The target is arsenate reductase: MEIWHNPRCSKSRAAKKALDDSGAEYTERRYLDAPPTAAELTEVLGKLGAEPWDITRTAEPVAKELGLADLPRDAANRERWIGLLADNPVLIQRPILVDGQTAVVGRDEEALRRIV

The starting binder is a nanobody: EVQVVESGGGLVQPGGSLRLSCAASGFTFSKSNTSIAWYRQAPGNQHERVAIIMFSGLQIYPDSVKGRFTISRDNAKNTGYLQMNSLKSEDTAVYYCARIRLRYGSEELDVYWGQGTQVTVSS

Predicted structure:
């Protein structure tokens, strides 16, 4: 199992604590220091069953500074969104938990119960 | 010290063209997590972003300039460009280049602004 962790995020810390409390073996990925590639993001999105804009922190000031409001959320722009996230990992919603062919965005107890 | 300097502004008639340049020193545009953006501000208005180009070369434009403005970058010269075609009187503004850098290991951005260059579209 892998967790895409941001230690400055309370939801990411809570998910890591849940993994620790369960005794799960996992690898911690500091995705802000070691950004995912576009290929890795494409694979994870498939496991999440999600579109790239579903895992983008669009409400944050950083999203405004980077112009996300001007990028349409449609199939024609899907690869552009994935490239945007690879270039700007700060936009990626956290934490992401990946276990084999399963992935979740671990921001609530229901999501964590699906994978922990 | 990081410096960002714009040039290429001036007076132009409606329908004309200008090419703005954005030279930067103190860092390299070719580094990952760096973007170049152009903003404009007319008197009494808020800043409007008119183009951004990402590290990957992905370009984003608002509808107000899409098809008329083209952003580009030359990493060897540490310079960004804004080609402005089919200029209209409403494009009159001070144009600012911004260099946007993600801090590694952080959710914060460093934004470095130039001093601005005036573009005036008038008969």
């Amino acid at each position: 199992m892998e967790i895409w962790h941001n230690p400055r995020c309370s939801k990411s810390r809570a998910a890591k604590k849940a993994l620790d409390d369960s005794g799960a073996e996992y690898t911690e990925r500091r995705y802000l220091d070691a950004p995912p590639t576009a290929a890795e993001l494409t694979e994870v999105l498939g496991k999440l069953g999600a579109e790239p804009w579903d895992i983008t922190r669009t409400a944050e000031p950083v999203a405004k500074e980077l112009g996300l409001a001007d990028l349409p959320r449609d199939a024609a722009n899907r690869e552009r969104w994935i490239g945007l996230l690879a270039d700007n990992p700060v936009l990626i919603q956290r934490p992401i938990l990946v276990d084999g062919q399963t992935a979740v965005v671990g921001r609530d107890e229901e999501a964590l119960r699906r994978i922990v | 010290e990081v410096q960002v300097v714009e040039s290429g502004g001036g007076l132009v008639q409606p329908g004309g063209s200008l090419r703005l340049s954005c030279a930067a020193s103190g860092f390299t545009f070719s580094k990952s997590n760096t973007s170049i953006a152009w903003y404009r501000q007319a008197p009494g208005n808020q800043h409007e972003r008119v183009a951004i180009i990402m590290f990957s070369g992905l370009q984003i434009y608002p509808d107000s300039v899409k098809g008329r403005f083209t952003i580009s970058r030359d990493n060897a010269k540490n310079t960004g460009y804004l080609q402005m075609n089919s200029l209209k009187s409403e494009d009159t503004a001070v144009y600012y280049c911004a260099r946007i850098r993600l801090r590694y290991g952080s959710e914060e951005l460093d934004v470095y602004w130039g001093q601005g260059t005036q573009v005036t579209v008038s008969s």

The site is largely helical, with hydrophobic target residues Val62, Leu66, Leu71, Leu84 and Val90 among charged neighbours. The nanobody engages it through CDR2, CDR3 and framework Arg49. Numbering is sequential along each chain and follows no antibody scheme. All structures and binding effects are computed and await experimental testing.

Round 1 combines I52L, S56I and L109V. In CDR2, Ile52 rests on target Leu66 and Ser56 hydrogen-bonds to target Asp87; CDR3 Leu109 meets target Val62 and Glu65. With these applied, predicted binding is greatly reduced. No reliable pose emerges, possibly because a hydrogen bond is removed while two packing residues change shape.

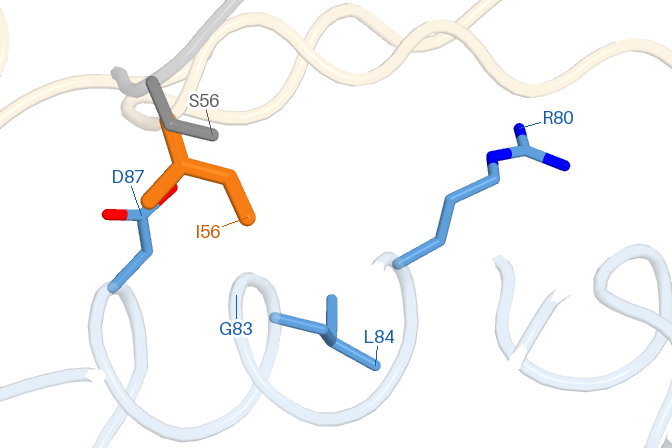
S56I is overlaid on the earlier pose near target Asp87, with the old side chain gray, the new one orange and target residues blue. Only one of the repeated predictions is pictured each time, with dashes for its possible hydrogen bonds; some don't hold up in repeat predictions, and the text doesn't count them.

Round 2 makes I52W, over target Leu66, with CDR3 edits L102R and E107Y. Leu102 touches target Asn88 and Val90, while Glu107 forms salt bridges with target Arg57 and Arg94. Where these are made, modelled affinity falls steeply. The binder cannot be placed with confidence; lost charge pairing and added bulk are both plausible causes.

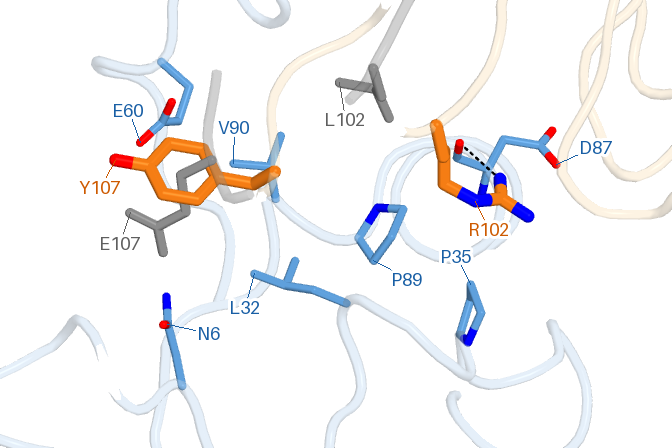
E107Y and L102R are shown with target Asn6, Asp87 and Val90.

Round 3 pairs L58G with S106R. CDR2 Leu58 lies against target Arg80, and CDR3 Ser106 grazes target Leu32 and Val90. The predicted effect is much weaker binding. The pose is uncertain, perhaps because glycine removes packing surface and loosens CDR2.

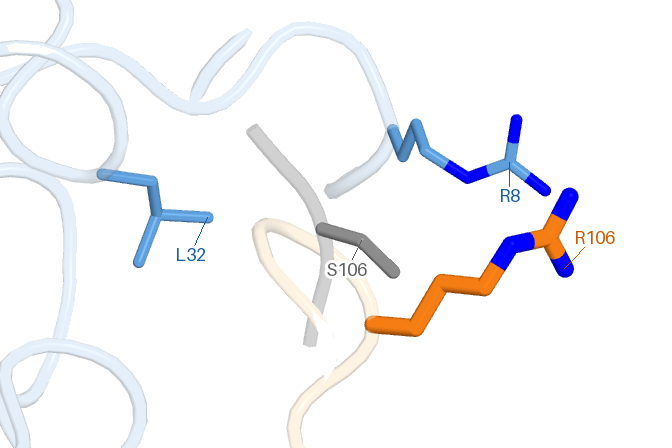
S106R is overlaid near target Arg8 and Leu32.

Round 4 evaluates I52F and L58I, at the contacts with target Leu66 and Arg80. The result is a far looser predicted binder than the best design so far. No dependable pose results although both positions stay hydrophobic, suggesting that shape matters.

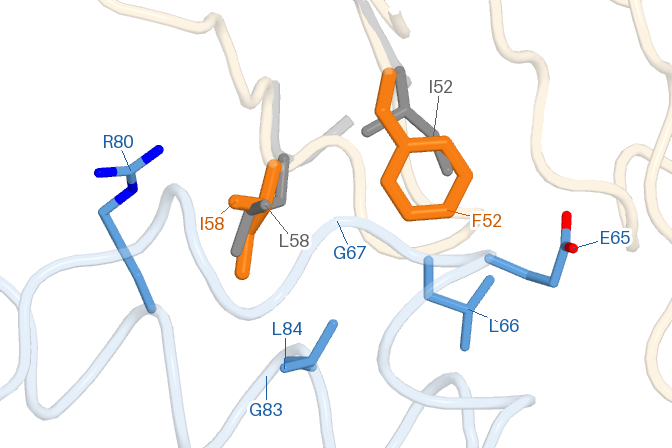
L58I and I52F are overlaid near target Leu66 and Arg80.

Round 5 introduces I52V, F55K and I60Y in CDR2. Ile52 touches target Leu66, Phe55 has no consistent partner, and Ile60 meets target Asp70 and Leu71. With these applied, expected binding is sharply reduced. Placement is unreliable, and resizing either isoleucine may spoil its fit.

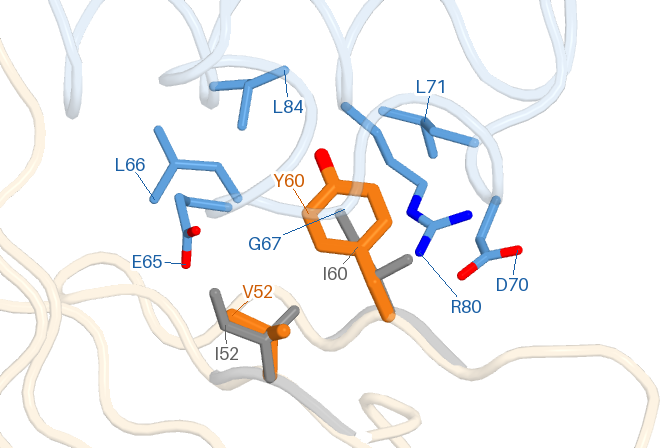
I60Y and I52V are overlaid near target Leu66, Asp70 and Leu71.

Round 6 tests G105N in CDR3, where glycine skims target Leu32 and Asp33. Computed affinity is roughly preserved, and the edit is not kept. Asn105 only brushes target Arg8, consistent with a peripheral position, while Leu58 gains contact with target Leu84.

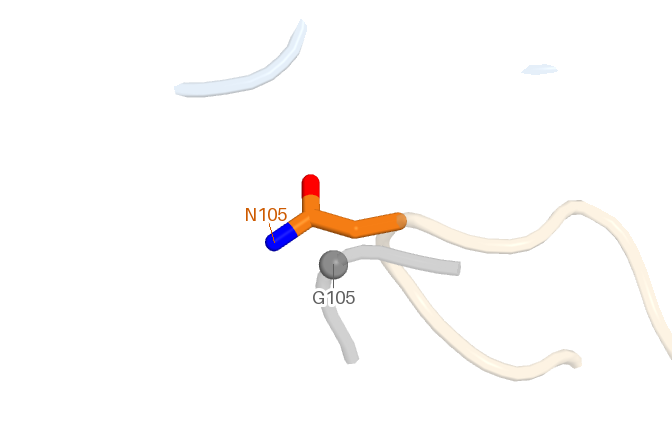
G105N is shown with the old binder laid onto the new pose.

Round 7 combines N33R, Q59D and Y61K. CDR1 Asn33 grazes target Asp87; in CDR2, the Gln59 backbone hydrogen-bonds to target Arg80 and Tyr61 skims target Asp70. Predicted binding gets neither clearly stronger nor weaker, and the edits are dropped. Arg33 hydrogen-bonds to the backbone of target Ala86 and Asp87, yet the set shows no net benefit. Asp59 keeps the backbone bond, which needs no particular side chain.

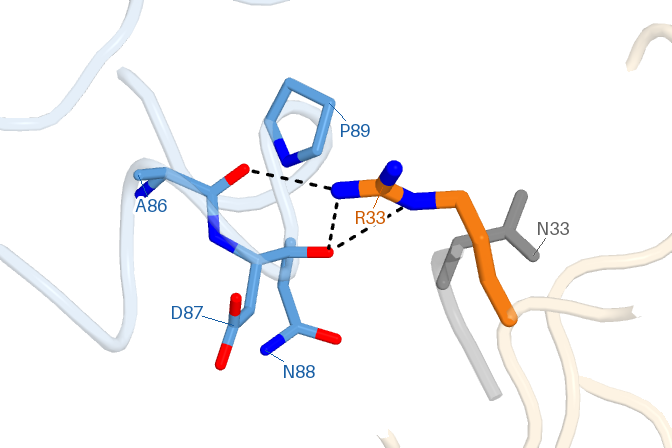
N33R is shown with target Ala86, Asp87 and Asn88.

Round 8 evaluates S56R, L58W and Y104H. Ser56 and Leu58 engage target Asp87 and Arg80, while CDR3 Tyr104 brushes target Leu32 and Asp33. The result is a looser predicted binder. Arg56 forms a salt bridge with target Asp87 and Trp58 reaches target Gly83, but Gln59 loses its bond to target Arg80 and Glu107 its bridge to target Arg57. The larger residues may shift the binder, trading established contacts for new ones.

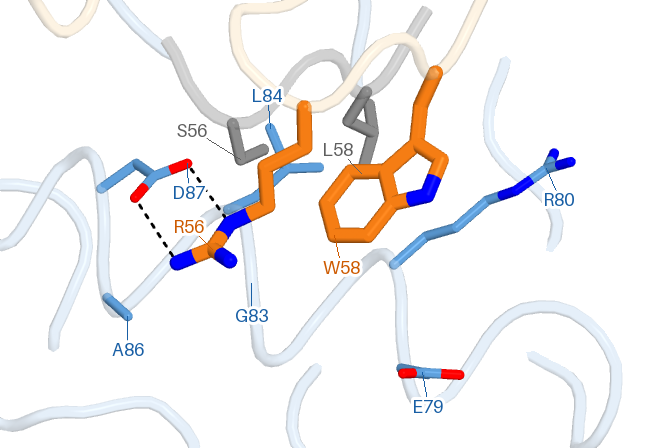
L58W and S56R are shown with target Arg80, Gly83 and Asp87.

Round 9 places S56D and L58N at the same contacts with target Asp87 and Arg80. With these applied, modelled binding is greatly reduced. No trustworthy pose emerges; Asp56 may repel target Asp87, and asparagine offers little nonpolar surface.

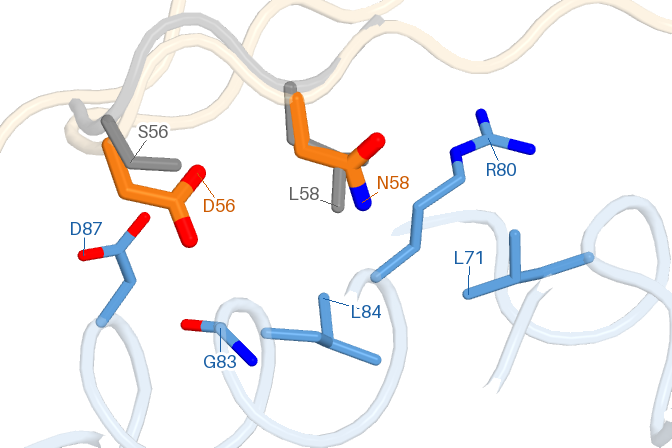
L58N and S56D are overlaid near target Arg80 and Asp87.

Round 10 pairs F55E, at a position without a steady partner, with G105A, where glycine skims target Leu32 and Asp33. Predicted affinity climbs, and both edits are carried forward. The Ala105 backbone hydrogen-bonds to target Arg8, and Leu58 and Leu102 gain target Leu84 and Val62, respectively. Alanine may steady the loop, but Glu55, though still unpartnered, could also contribute.

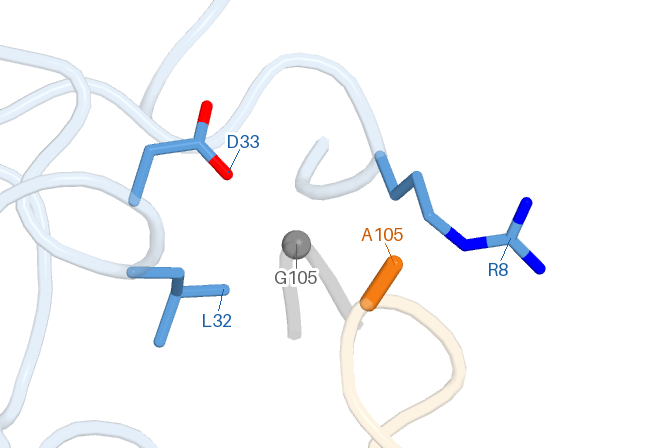
G105A is shown with target Arg8, Leu32 and Asp33.

Round 11 makes I60W and A105Q. Ile60 lies against target Asp70 and Leu71, and the Ala105 backbone bonds to target Arg8. The computed effect is much weaker binding than the best design so far. The pose is unresolved, and tryptophan may be too large for position 60.

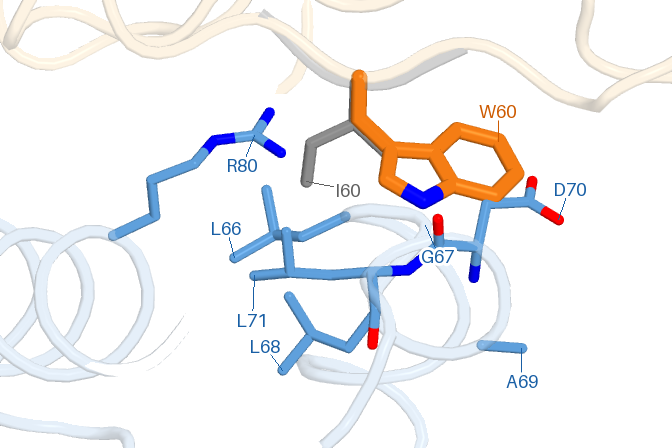
I60W is overlaid near target Asp70 and Leu71.

Round 12 evaluates Y104R alone, where tyrosine only grazes target Leu32. The result is a tighter predicted binder, which becomes the best design so far. Arg104 lies against target Pro35 and Pro89, although Ala105 loses its bond to target Arg8. The long, flexible side chain probably reaches surface that the ring misses.

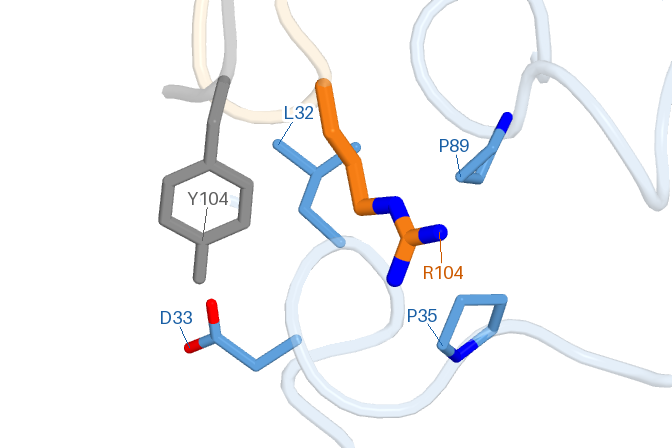
Y104R is shown with target Leu32, Pro35 and Pro89.

Round 13 pairs S35P with L58F. CDR1 Ser35 brushes target Leu66, and Leu58 contacts target Arg80 and Leu84. With these applied, expected binding is sharply reduced. Placement is doubtful; proline may distort the backbone, though the pair does not isolate it.

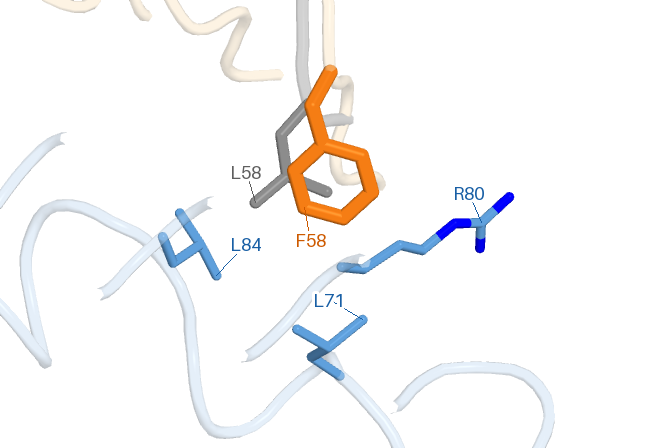
L58F is shown with target Leu71, Arg80 and Leu84.

Round 14 combines N33I, L58F and L109I. Asn33 now hydrogen-bonds to target Asn88, Leu58 meets target Arg80 and Leu84, and Leu109 meets target Val62 and Glu65. Computed affinity drops steeply. No reliable pose results, and losing the polar side chain at 33 is one possible cause.

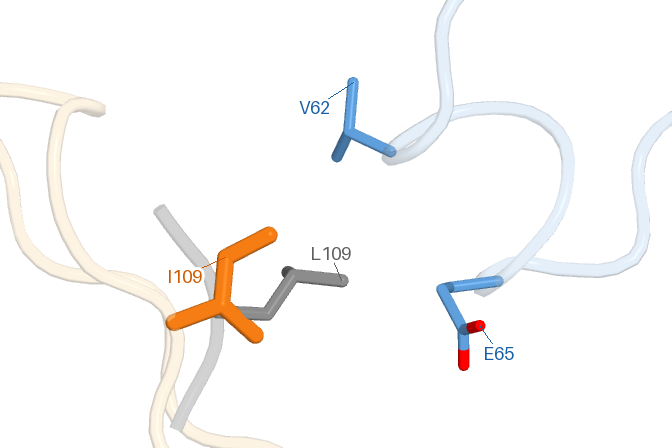
L109I is overlaid near target Val62 and Glu65.

Round 15 introduces I52R and S56V. Ile52 rests on target Leu66, while Ser56 now only grazes target Asp87. The expected effect is much weaker binding. The pose is uncertain, and a charge probably sits poorly against target Leu66.

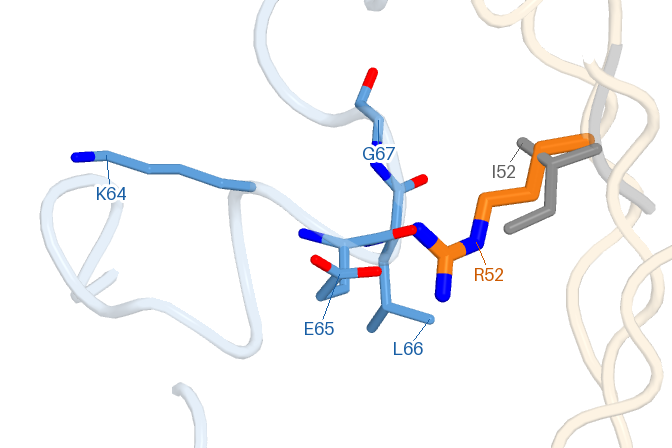
I52R is overlaid near target Glu65 and Leu66.

Round 16 evaluates I60V and L109D. Ile60 touches target Gly67, Asp70 and Leu71, and Leu109 covers target Val62 and Glu65. The result is a far looser predicted binder, with no settled pose. Valine trims the packing surface, and aspartate may repel target Glu65.

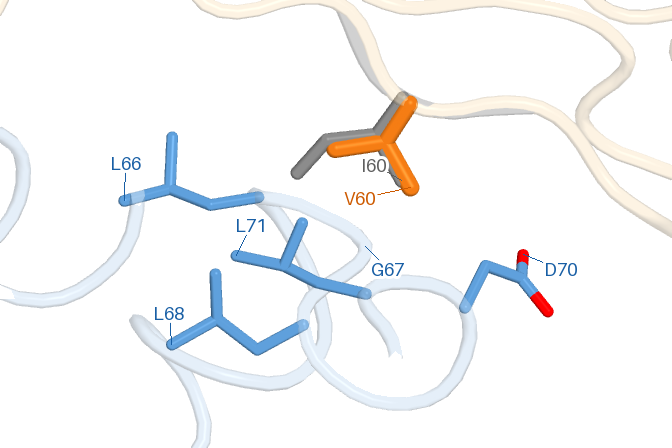
I60V is overlaid near target Gly67, Asp70 and Leu71.

Round 17 combines L58F, L102I and L109I. Leu58 contacts target Arg80 and Leu84; Leu102, target Val62, Asn88 and Val90; and Leu109, target Val62 and Glu65. With these applied, predicted binding is enhanced, and all are kept. Phe58 adds target Leu71, Ile102 settles on target Val62 and Leu66, and Ile109 adds target Pro61. Closer packing on the helices may outweigh the contacts that Asn33, Ile60 and Arg104 lose with target Asn88, Leu71 and Pro35. Because L58F and L109I are tolerated here, S35P and N33I become the likelier causes of the earlier losses, unless L102I compensates.

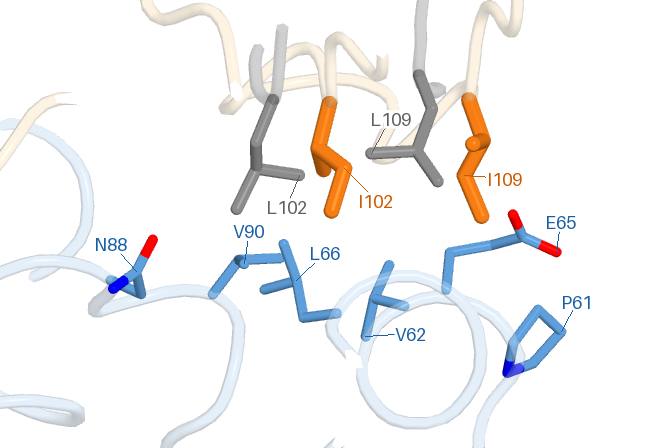
L102I and L109I are shown with target Pro61, Val62 and Leu66.

The overall best design carries F55E, L58F, L102I, Y104R, G105A and L109I, has a confidently modelled interface, and is predicted to bind far better than the start: EVQVVESGGGLVQPGGSLRLSCAASGFTFSKSNTSIAWYRQAPGNQHERVAIIMESGFQIYPDSVKGRFTISRDNAKNTGYLQMNSLKSEDTAVYYCARIRIRRASEEIDVYWGQGTQVTVSS

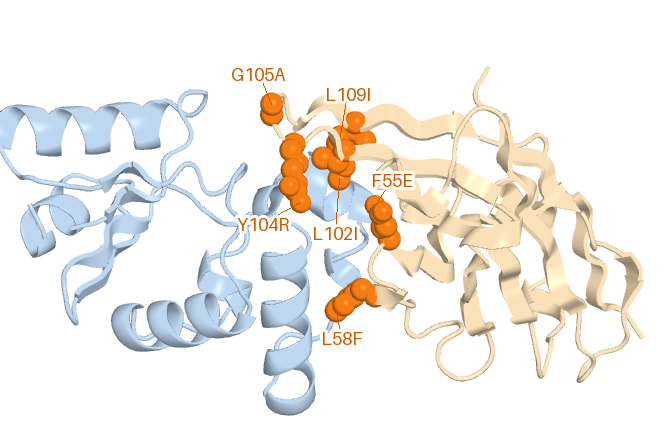
The final complex shows the target in pale blue, the binder in pale orange and the changed side chains as orange spheres.

The predictions favor closely fitted hydrophobic side chains on the target's helices: binder Ile52, Met54 and Ile102 around target Leu66, Phe58 against target Leu71, Arg80 and Leu84, Ile60 beside target Leu68 and Asp70, and Ile109 over target Pro61, Val62 and Glu65. Polar contacts complete the interface, with binder Arg49 paired to target Asp70, Glu107 to target Arg57, Ser56 to target Asp87 and the Gln59 backbone to target Arg80. Arginine at binder position 104 is the only gain isolated by a single edit, although its contacts do not persist in the final model.

The predictions disfavor every variant that replaces binder Ile52, Ser56, Ile60 or Glu107, and those that put acids opposite target Glu65 or Asp87, glycine or asparagine at binder position 58, or proline at 35. These changes all come in combinations, so each individual penalty remains an inference.